Client: How does a small helical binder cover a patch of exposed strands where greasy side chains lie among charged and polar ones? The target is HigB, the mRNA-degrading endonuclease of the Pseudomonas HigAB toxin-antitoxin module.

Target sequence: MHLLGRDKLGPLKGRDKGLDKWIVSWVSEVIHASWNDSADLLAQFPKAQQIASGIFRFCVVTGNYMIEVRVAFPQRVALITTLITIEESNGH

Starting binder, 75 residues: MSKKEILESYMAEIESLTEQIEKVMGKDLVREAELKRERSKVLQKMAILLEENQDLFHEYEEDVEEILNKAIATN

Backbone model:
Amino acid sequence: MHLLGRDKLGPLKGRDKGLDKWIVSWVSEVIHASWNDSADLLAQFPKAQQIASGIFRFCVVTGNYMIEVRVAFPQRVALITTLITIEESNGH
Amino acid sequence: MSKKEILESYMAEIESLTEQIEKVMGKDLVREAELKRERSKVLQKMAILLEENQDLFHEYEEDVEEILNKAIATN
Repeated sequence: MHLLGRDKLGPLKGRDKGLDKWIVSWVSEVIHASWNDSADLLAQFPKAQQIASGIFRFCVVTGNYMIEVRVAFPQRVALITTLITIEESNGH
Repeated sequence: MSKKEILESYMAEIESLTEQIEKVMGKDLVREAELKRERSKVLQKMAILLEENQDLFHEYEEDVEEILNKAIATN
């Protein structure tokens, strides 16, 4: 896929080594992916959530964040639109 | 042409094709399919240009997002 909006991941970088490794791996997987439809995406990322036609949320490894992505499958484009912070992680 | 002028040309062409698709959707299925195929070619060219030029993407981010959202809605 052609991945746009990677700069939206900037706030996550440099916080944690495991998170940095996950981001590098996730970006690589998306760039090298060739999804024809939502079924291909969800097969590769079973924990991803389709919230509307062409709109998906990916769980970040820590569970504190989700990455919202808009996907145009015919054009092989994935656009990162939003980094979602999960507020329920206020324990401890 | 500069990369900026090339991007603006792609965006204008995609917007025109989206308008034409909206006029024929559900009415002329052959014409709809032809227009969608052409839009996909130009949109792929735009995505490649932006993927290689992230500073250019940042400058036009809102316009590109709107174009992409309309394309997803009419794919």

Consultant: It has to bury the greasy parts without stranding the polar groups. Every structure and binding outcome here is predicted, and none is measured. Mutations are always in the binder, and each trial builds on the current lead and is compared with it.

Client: The first trial is S40A with Q44E, in helix 2. S40 hydrogen-bonds to target Q75, while Q44 packs against Q75 and bonds to the backbone of target P74. Is affinity gained or lost?

Consultant: Predicted affinity falls sharply. A40 only packs against Q75, and E44 turns to target H2. Losing both hydrogen bonds at this end of the site probably hurts.

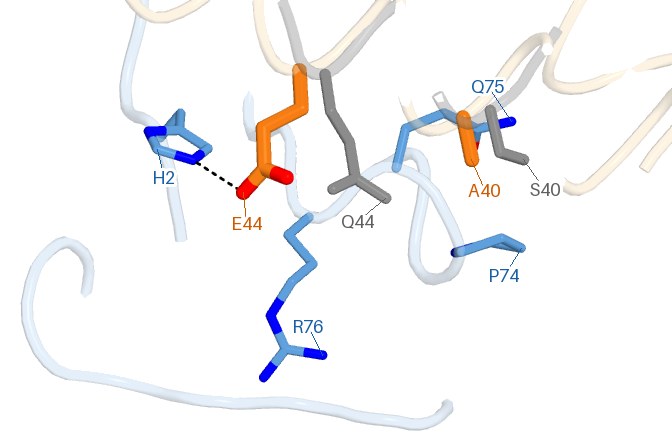
Q44E and S40A near target H2, P74 and Q75, with old side chains gray, new ones orange and target residues blue. Only one of the repeated predictions is pictured each time, with dashes for its possible hydrogen bonds; a bond that most other predictions lack is treated as absent in the text.

Client: Take S40P, I48V and I72R. S40 bonds to target Q75, I48 rests on target H2, and I72 on target R70, V71 and A72. Does the binder attach better?

Consultant: No, it is predicted to attach far less well, with no reliable pose. Proline may disrupt helix 2, or the arginine may repel R70, but the causes cannot be separated.

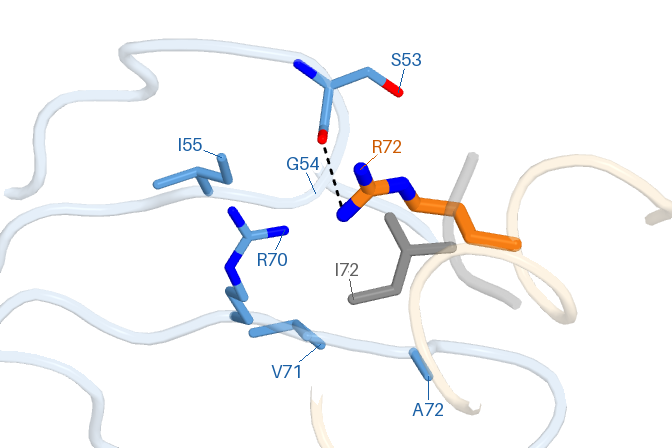
I72R with target R70, V71 and A72.

Client: What would you anticipate from L68Q? This helix 3 leucine lies on target V77 and L79.

Consultant: A steep predicted decline, and no dependable docking. A polar amide is likely a poor substitute for leucine against these hydrophobic strand residues.

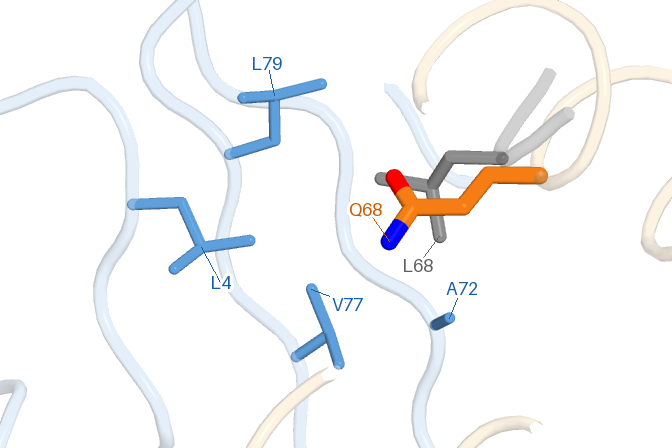
L68Q with target V77 and L79.

Client: A47 packs against target H2. Does A47L bind more tightly or more loosely?

Consultant: More loosely, by prediction. L47 reaches target V77 as well, and new hydrogen bonds form elsewhere, but binder S40 and Q44 stop packing against target Q75. The bulk seems to displace helix 2.

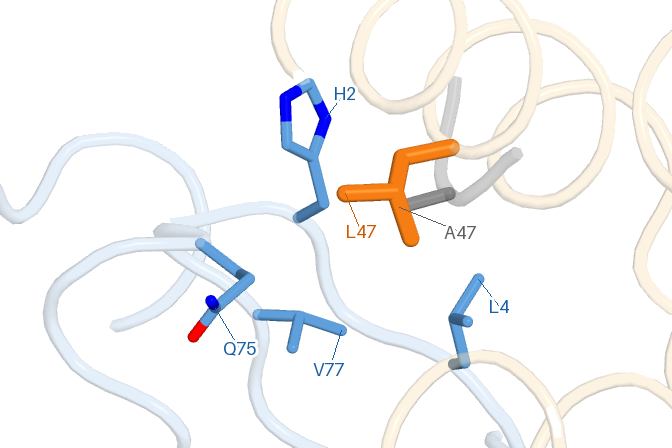
A47L with target H2, Q75 and V77.

Client: Verdict on L43I, where the leucine touches target Q75?

Consultant: Beneficial in the prediction, so it becomes the current lead. Isoleucine touches the same residue, and the contacts do not explain the gain.

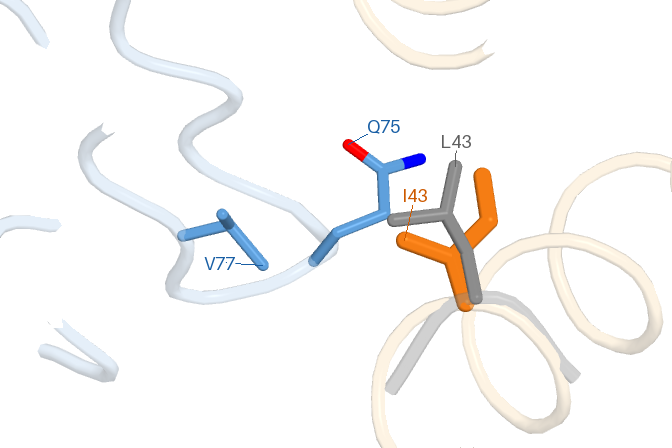
L43I with target Q75 and V77.

Client: The binder's terminal N75 rests on target P74 and hydrogen-bonds to target Q75. Does N75S gain or lose affinity?

Consultant: Neither; predicted affinity is conserved, and the current lead stays. Serine makes no lasting contact, suggesting that those interactions contribute little.

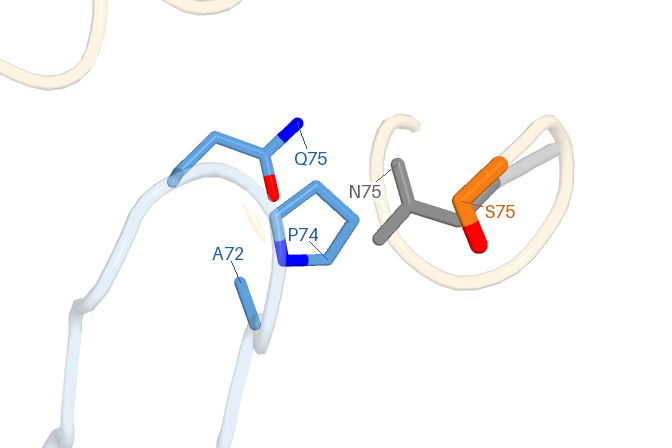
N75S with target P74 and Q75.

Client: Next are L50Y, E61M and E65R. L50 packs against target L4, E61 pairs with target K8, and E65 pairs with target R70 while touching target L79. Does it attach better?

Consultant: No, much less well in the model. Y50 still meets L4, M61 meets target G5, and R65 pairs with target D7 but sits near the positive K8. Both original salt bridges go, and binder F57 leaves L4 and G5, any of which could contribute.

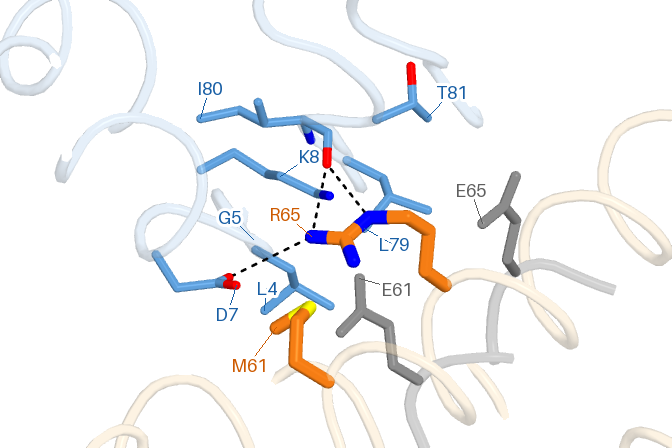
E65R and E61M with target G5, D7, K8 and L79.

Client: What do you expect from I43L, E65I and I72E? I43 touches target Q75, E65 target R70 and L79, and I72 target V71 and A72.

Consultant: A large predicted decline, without a trustworthy pose. Reversing the earlier gain and putting charge on a nonpolar contact at 72 are both plausible causes.

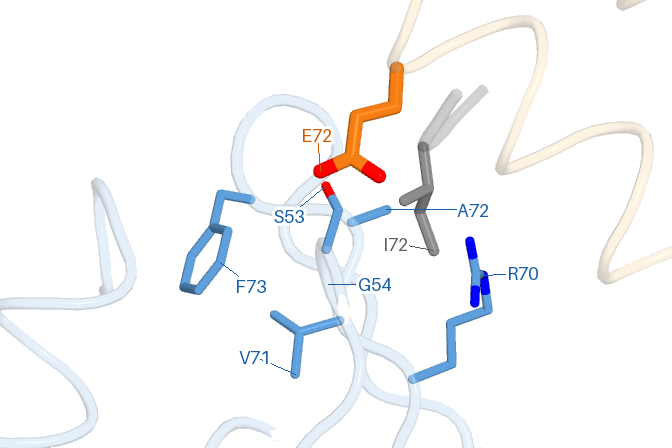
I72E with target R70, V71 and A72.

Client: Q44 packs against target Q75, and binder N75 meets target P74 and Q75. Is Q44S with N75V tighter or looser?

Consultant: Looser, as modelled. S44 bonds to the backbone of target Q75, and V75 has no persistent contact. Since N75S loses its contacts harmlessly, shortening Q44 is the likelier cause, though it is not isolated.

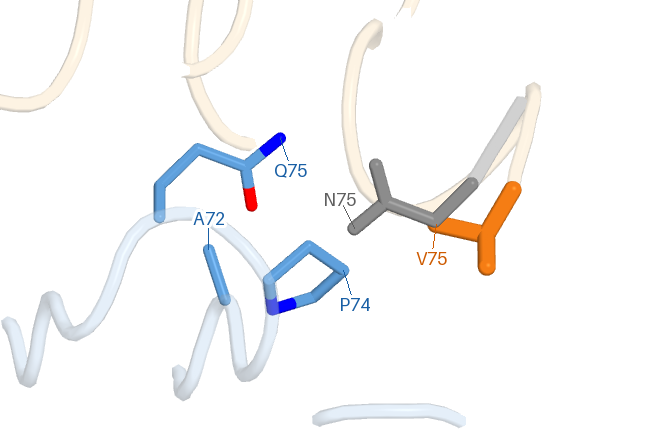
N75V with target P74 and Q75.

Client: Verdict on E51T? The glutamate hydrogen-bonds to target H2 and packs against it.

Consultant: Neutral by prediction, and not kept. Threonine packs against target H2 and L4, perhaps offsetting the lost bond.

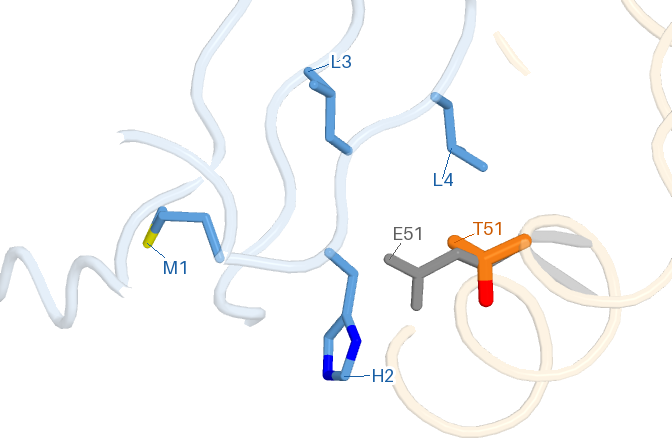
E51T with target H2 and L4.

Client: Consider H58N with N69D. H58 has no regular contact, and N69 hydrogen-bonds to target R70. Is affinity gained or lost?

Consultant: The pair gains predicted affinity and joins the current lead. N58 hydrogen-bonds to target D7, and D69 forms a salt bridge with R70. Both are chemically good matches, and either could be responsible.

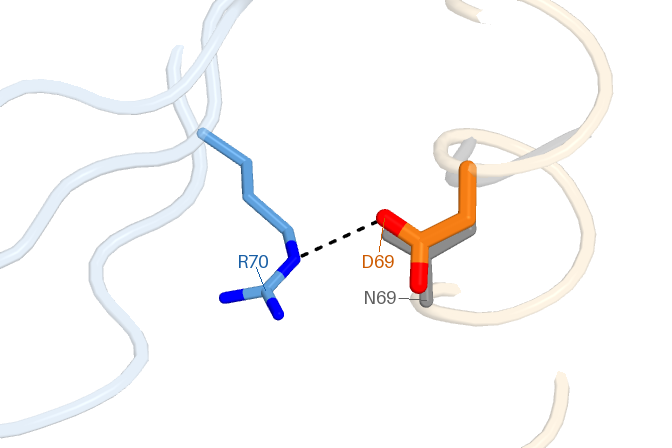
N69D with target R70.

Client: Now E22V, S40T and E65V. E22, in helix 1, makes no steady contact; S40 bonds to target Q75; E65 pairs with target R70 and touches target L79. Does it attach better?

Consultant: Yes, it is predicted to, and all three carry forward. V22 stays off the target, T40 preserves the hydrogen bond, and V65 packs against R70 and L79, while binder L68 adds target A72. With D69 pairing with R70, a nonpolar residue may suit 65, but no single mutation can claim the gain.

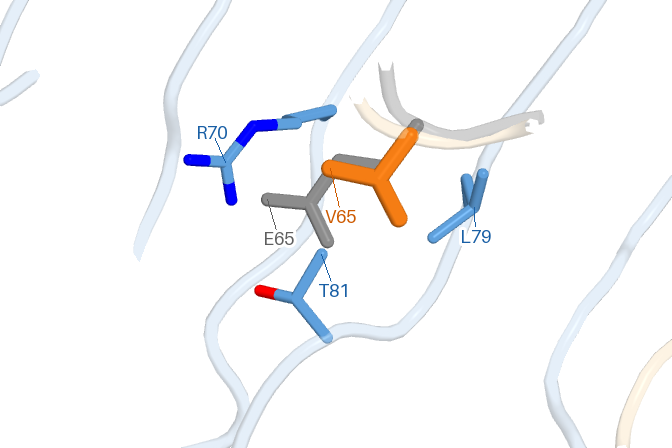
E65V with target R70 and L79.

Client: What would you anticipate from L50I, E51M and Q54R? L50 touches target L4, E51 bonds to target H2 and the L3 backbone, and Q54 rests on target D7.

Consultant: Essentially no predicted change, so the current lead stands. I50 keeps L4, and M51 packs against H2 and L4. R54 pairs with D7 but approaches the positive target R6 and K13, and binder N58 loses its bond. Gains and losses may cancel.

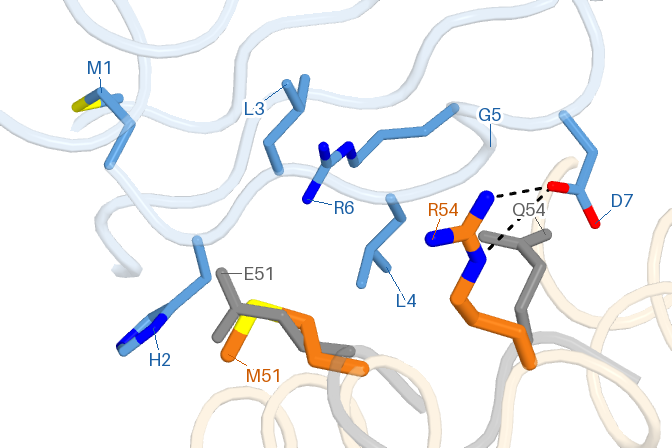
E51M and Q54R with target H2, L4, R6 and D7.

Client: D69 forms a salt bridge with target R70. Is D69A tighter or looser?

Consultant: Looser, the prediction says. Alanine only grazes R70, and binder L68 loses target A72, V77 and L79. The aspartate appears to help seat helix 3.

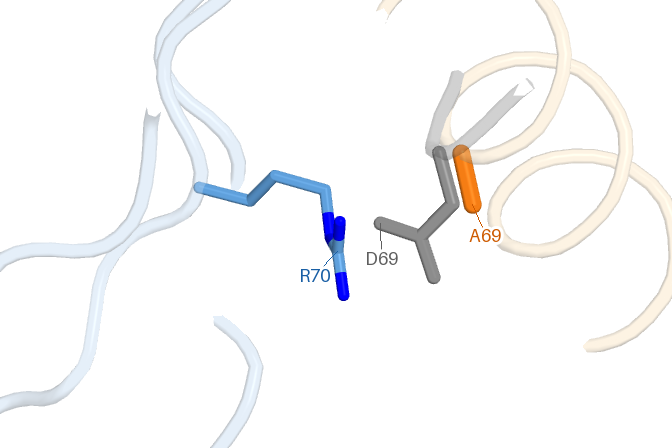
D69A with target R70.

Client: Verdict on I48Y, L50D and D69E? The old residues meet target H2, L4 and R70, respectively.

Consultant: Strongly detrimental in the prediction. Y48 loses steady contact, D50 puts a charge against the greasy L4, and E69 merely brushes target R70, L79 and T81. Keeping the negative charge does not preserve the salt bridge here, though all three may share the blame.

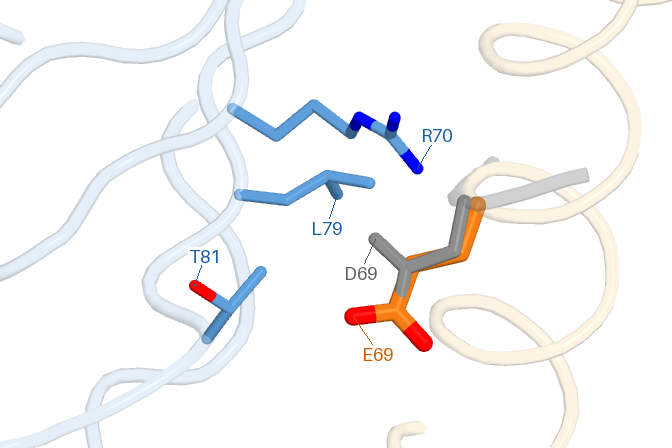
D69E with target R70, L79 and T81, the old binder laid onto the new pose.

Client: Take L50V, Q54R and I72W. L50 touches target L4, Q54 target D7, and I72 target V71 and A72. Is affinity gained or lost?

Consultant: Predicted affinity drops. V50 keeps L4, and R54 again pairs with D7 near positive charges. W72 spreads over target R70, A72 and V77 and bonds to target Q75, but binder L68 loses its packing. The large ring may crowd it out.

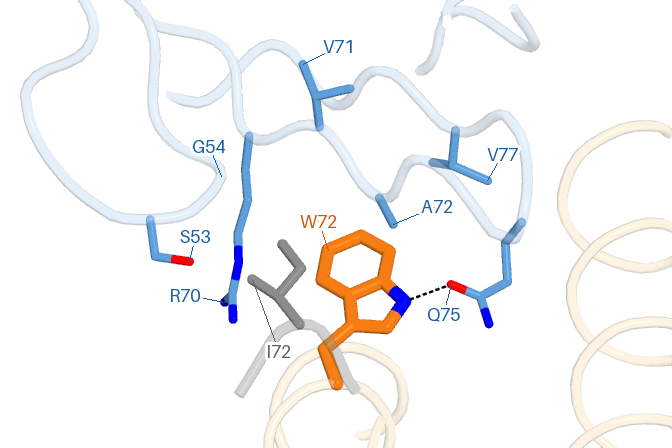
I72W with target R70, A72, Q75 and V77.

Client: How about A47M, F57E and D69L? A47 touches target H2, F57 covers target L4, G5 and L79, and D69 pairs with target R70. Does it attach better?

Consultant: No, far less well as predicted, and the pose shifts. M47 reaches target H2, L4 and V77, E57 retains only L4, and L69 packs against R70 and L79 with no salt bridge. Crowding, lost aromatic cover and lost charge pairing could each contribute.

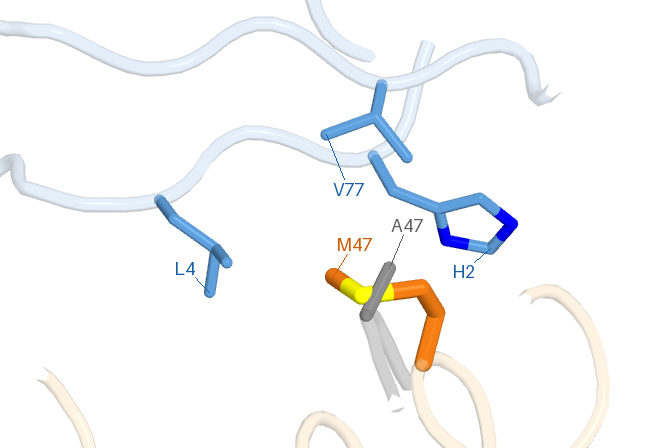
A47M with target H2, L4 and V77.

Client: V65 packs against target R70 and L79. What do you expect from V65Y?

Consultant: A large predicted decline. Tyrosine touches target L79 and T81 and bonds to the target's I80 backbone, but binder L68 loses target A72 and V77. The ring probably props the helix away.

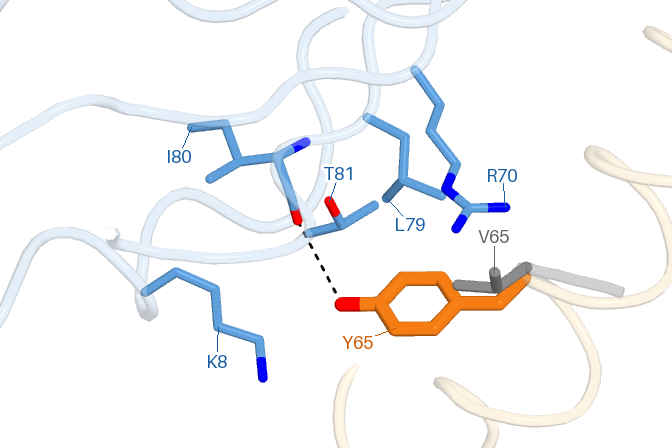
V65Y with target R70, L79, I80 and T81.

Client: Which design comes out best?

Consultant: The one carrying E22V, S40T, L43I, H58N, E65V and N69D. Its predicted binding is far better than the starting design's, and its modelled interface is confident.

Final sequence: MSKKEILESYMAEIESLTEQIVKVMGKDLVREAELKRERTKVIQKMAILLEENQDLFNEYEEDVVEILDKAIATN

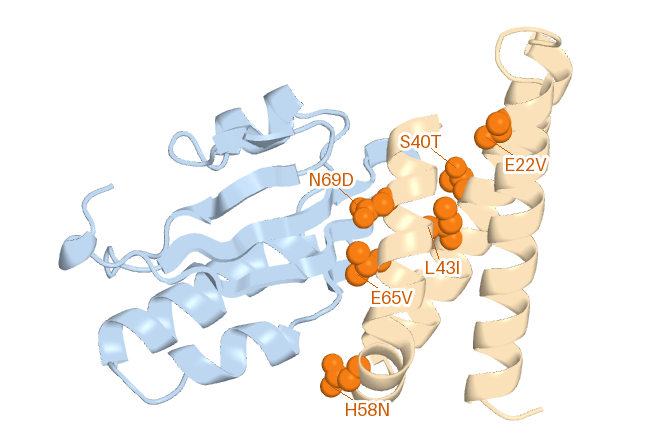
The final complex, with the target pale blue, the binder pale orange and side chains that differ from the start as orange spheres.

Client: So what does this target want from a binder?

Consultant: The predictions favor closely fitting hydrophobic cover over target L4, A72, V77 and L79. The evidence is clearest for binder L68, accompanied by L50, F57, V65 and I72. Beside target Q75, they favor isoleucine at 43 and, less certainly, a small hydroxyl side chain at 40 and glutamine at 44. Against target H2, they favor a small residue at 47.

Around the edge, they favor aspartate at 69 for target R70, and the best design also matches E61 to target K8 and N58 to target D7. Binder positions 51 and 75 tolerate some change. Avoid a polar residue at 68, bulk at 47 or 65, and probably charge or bulk at 72. New contacts tend not to pay when they cost the packing already in place.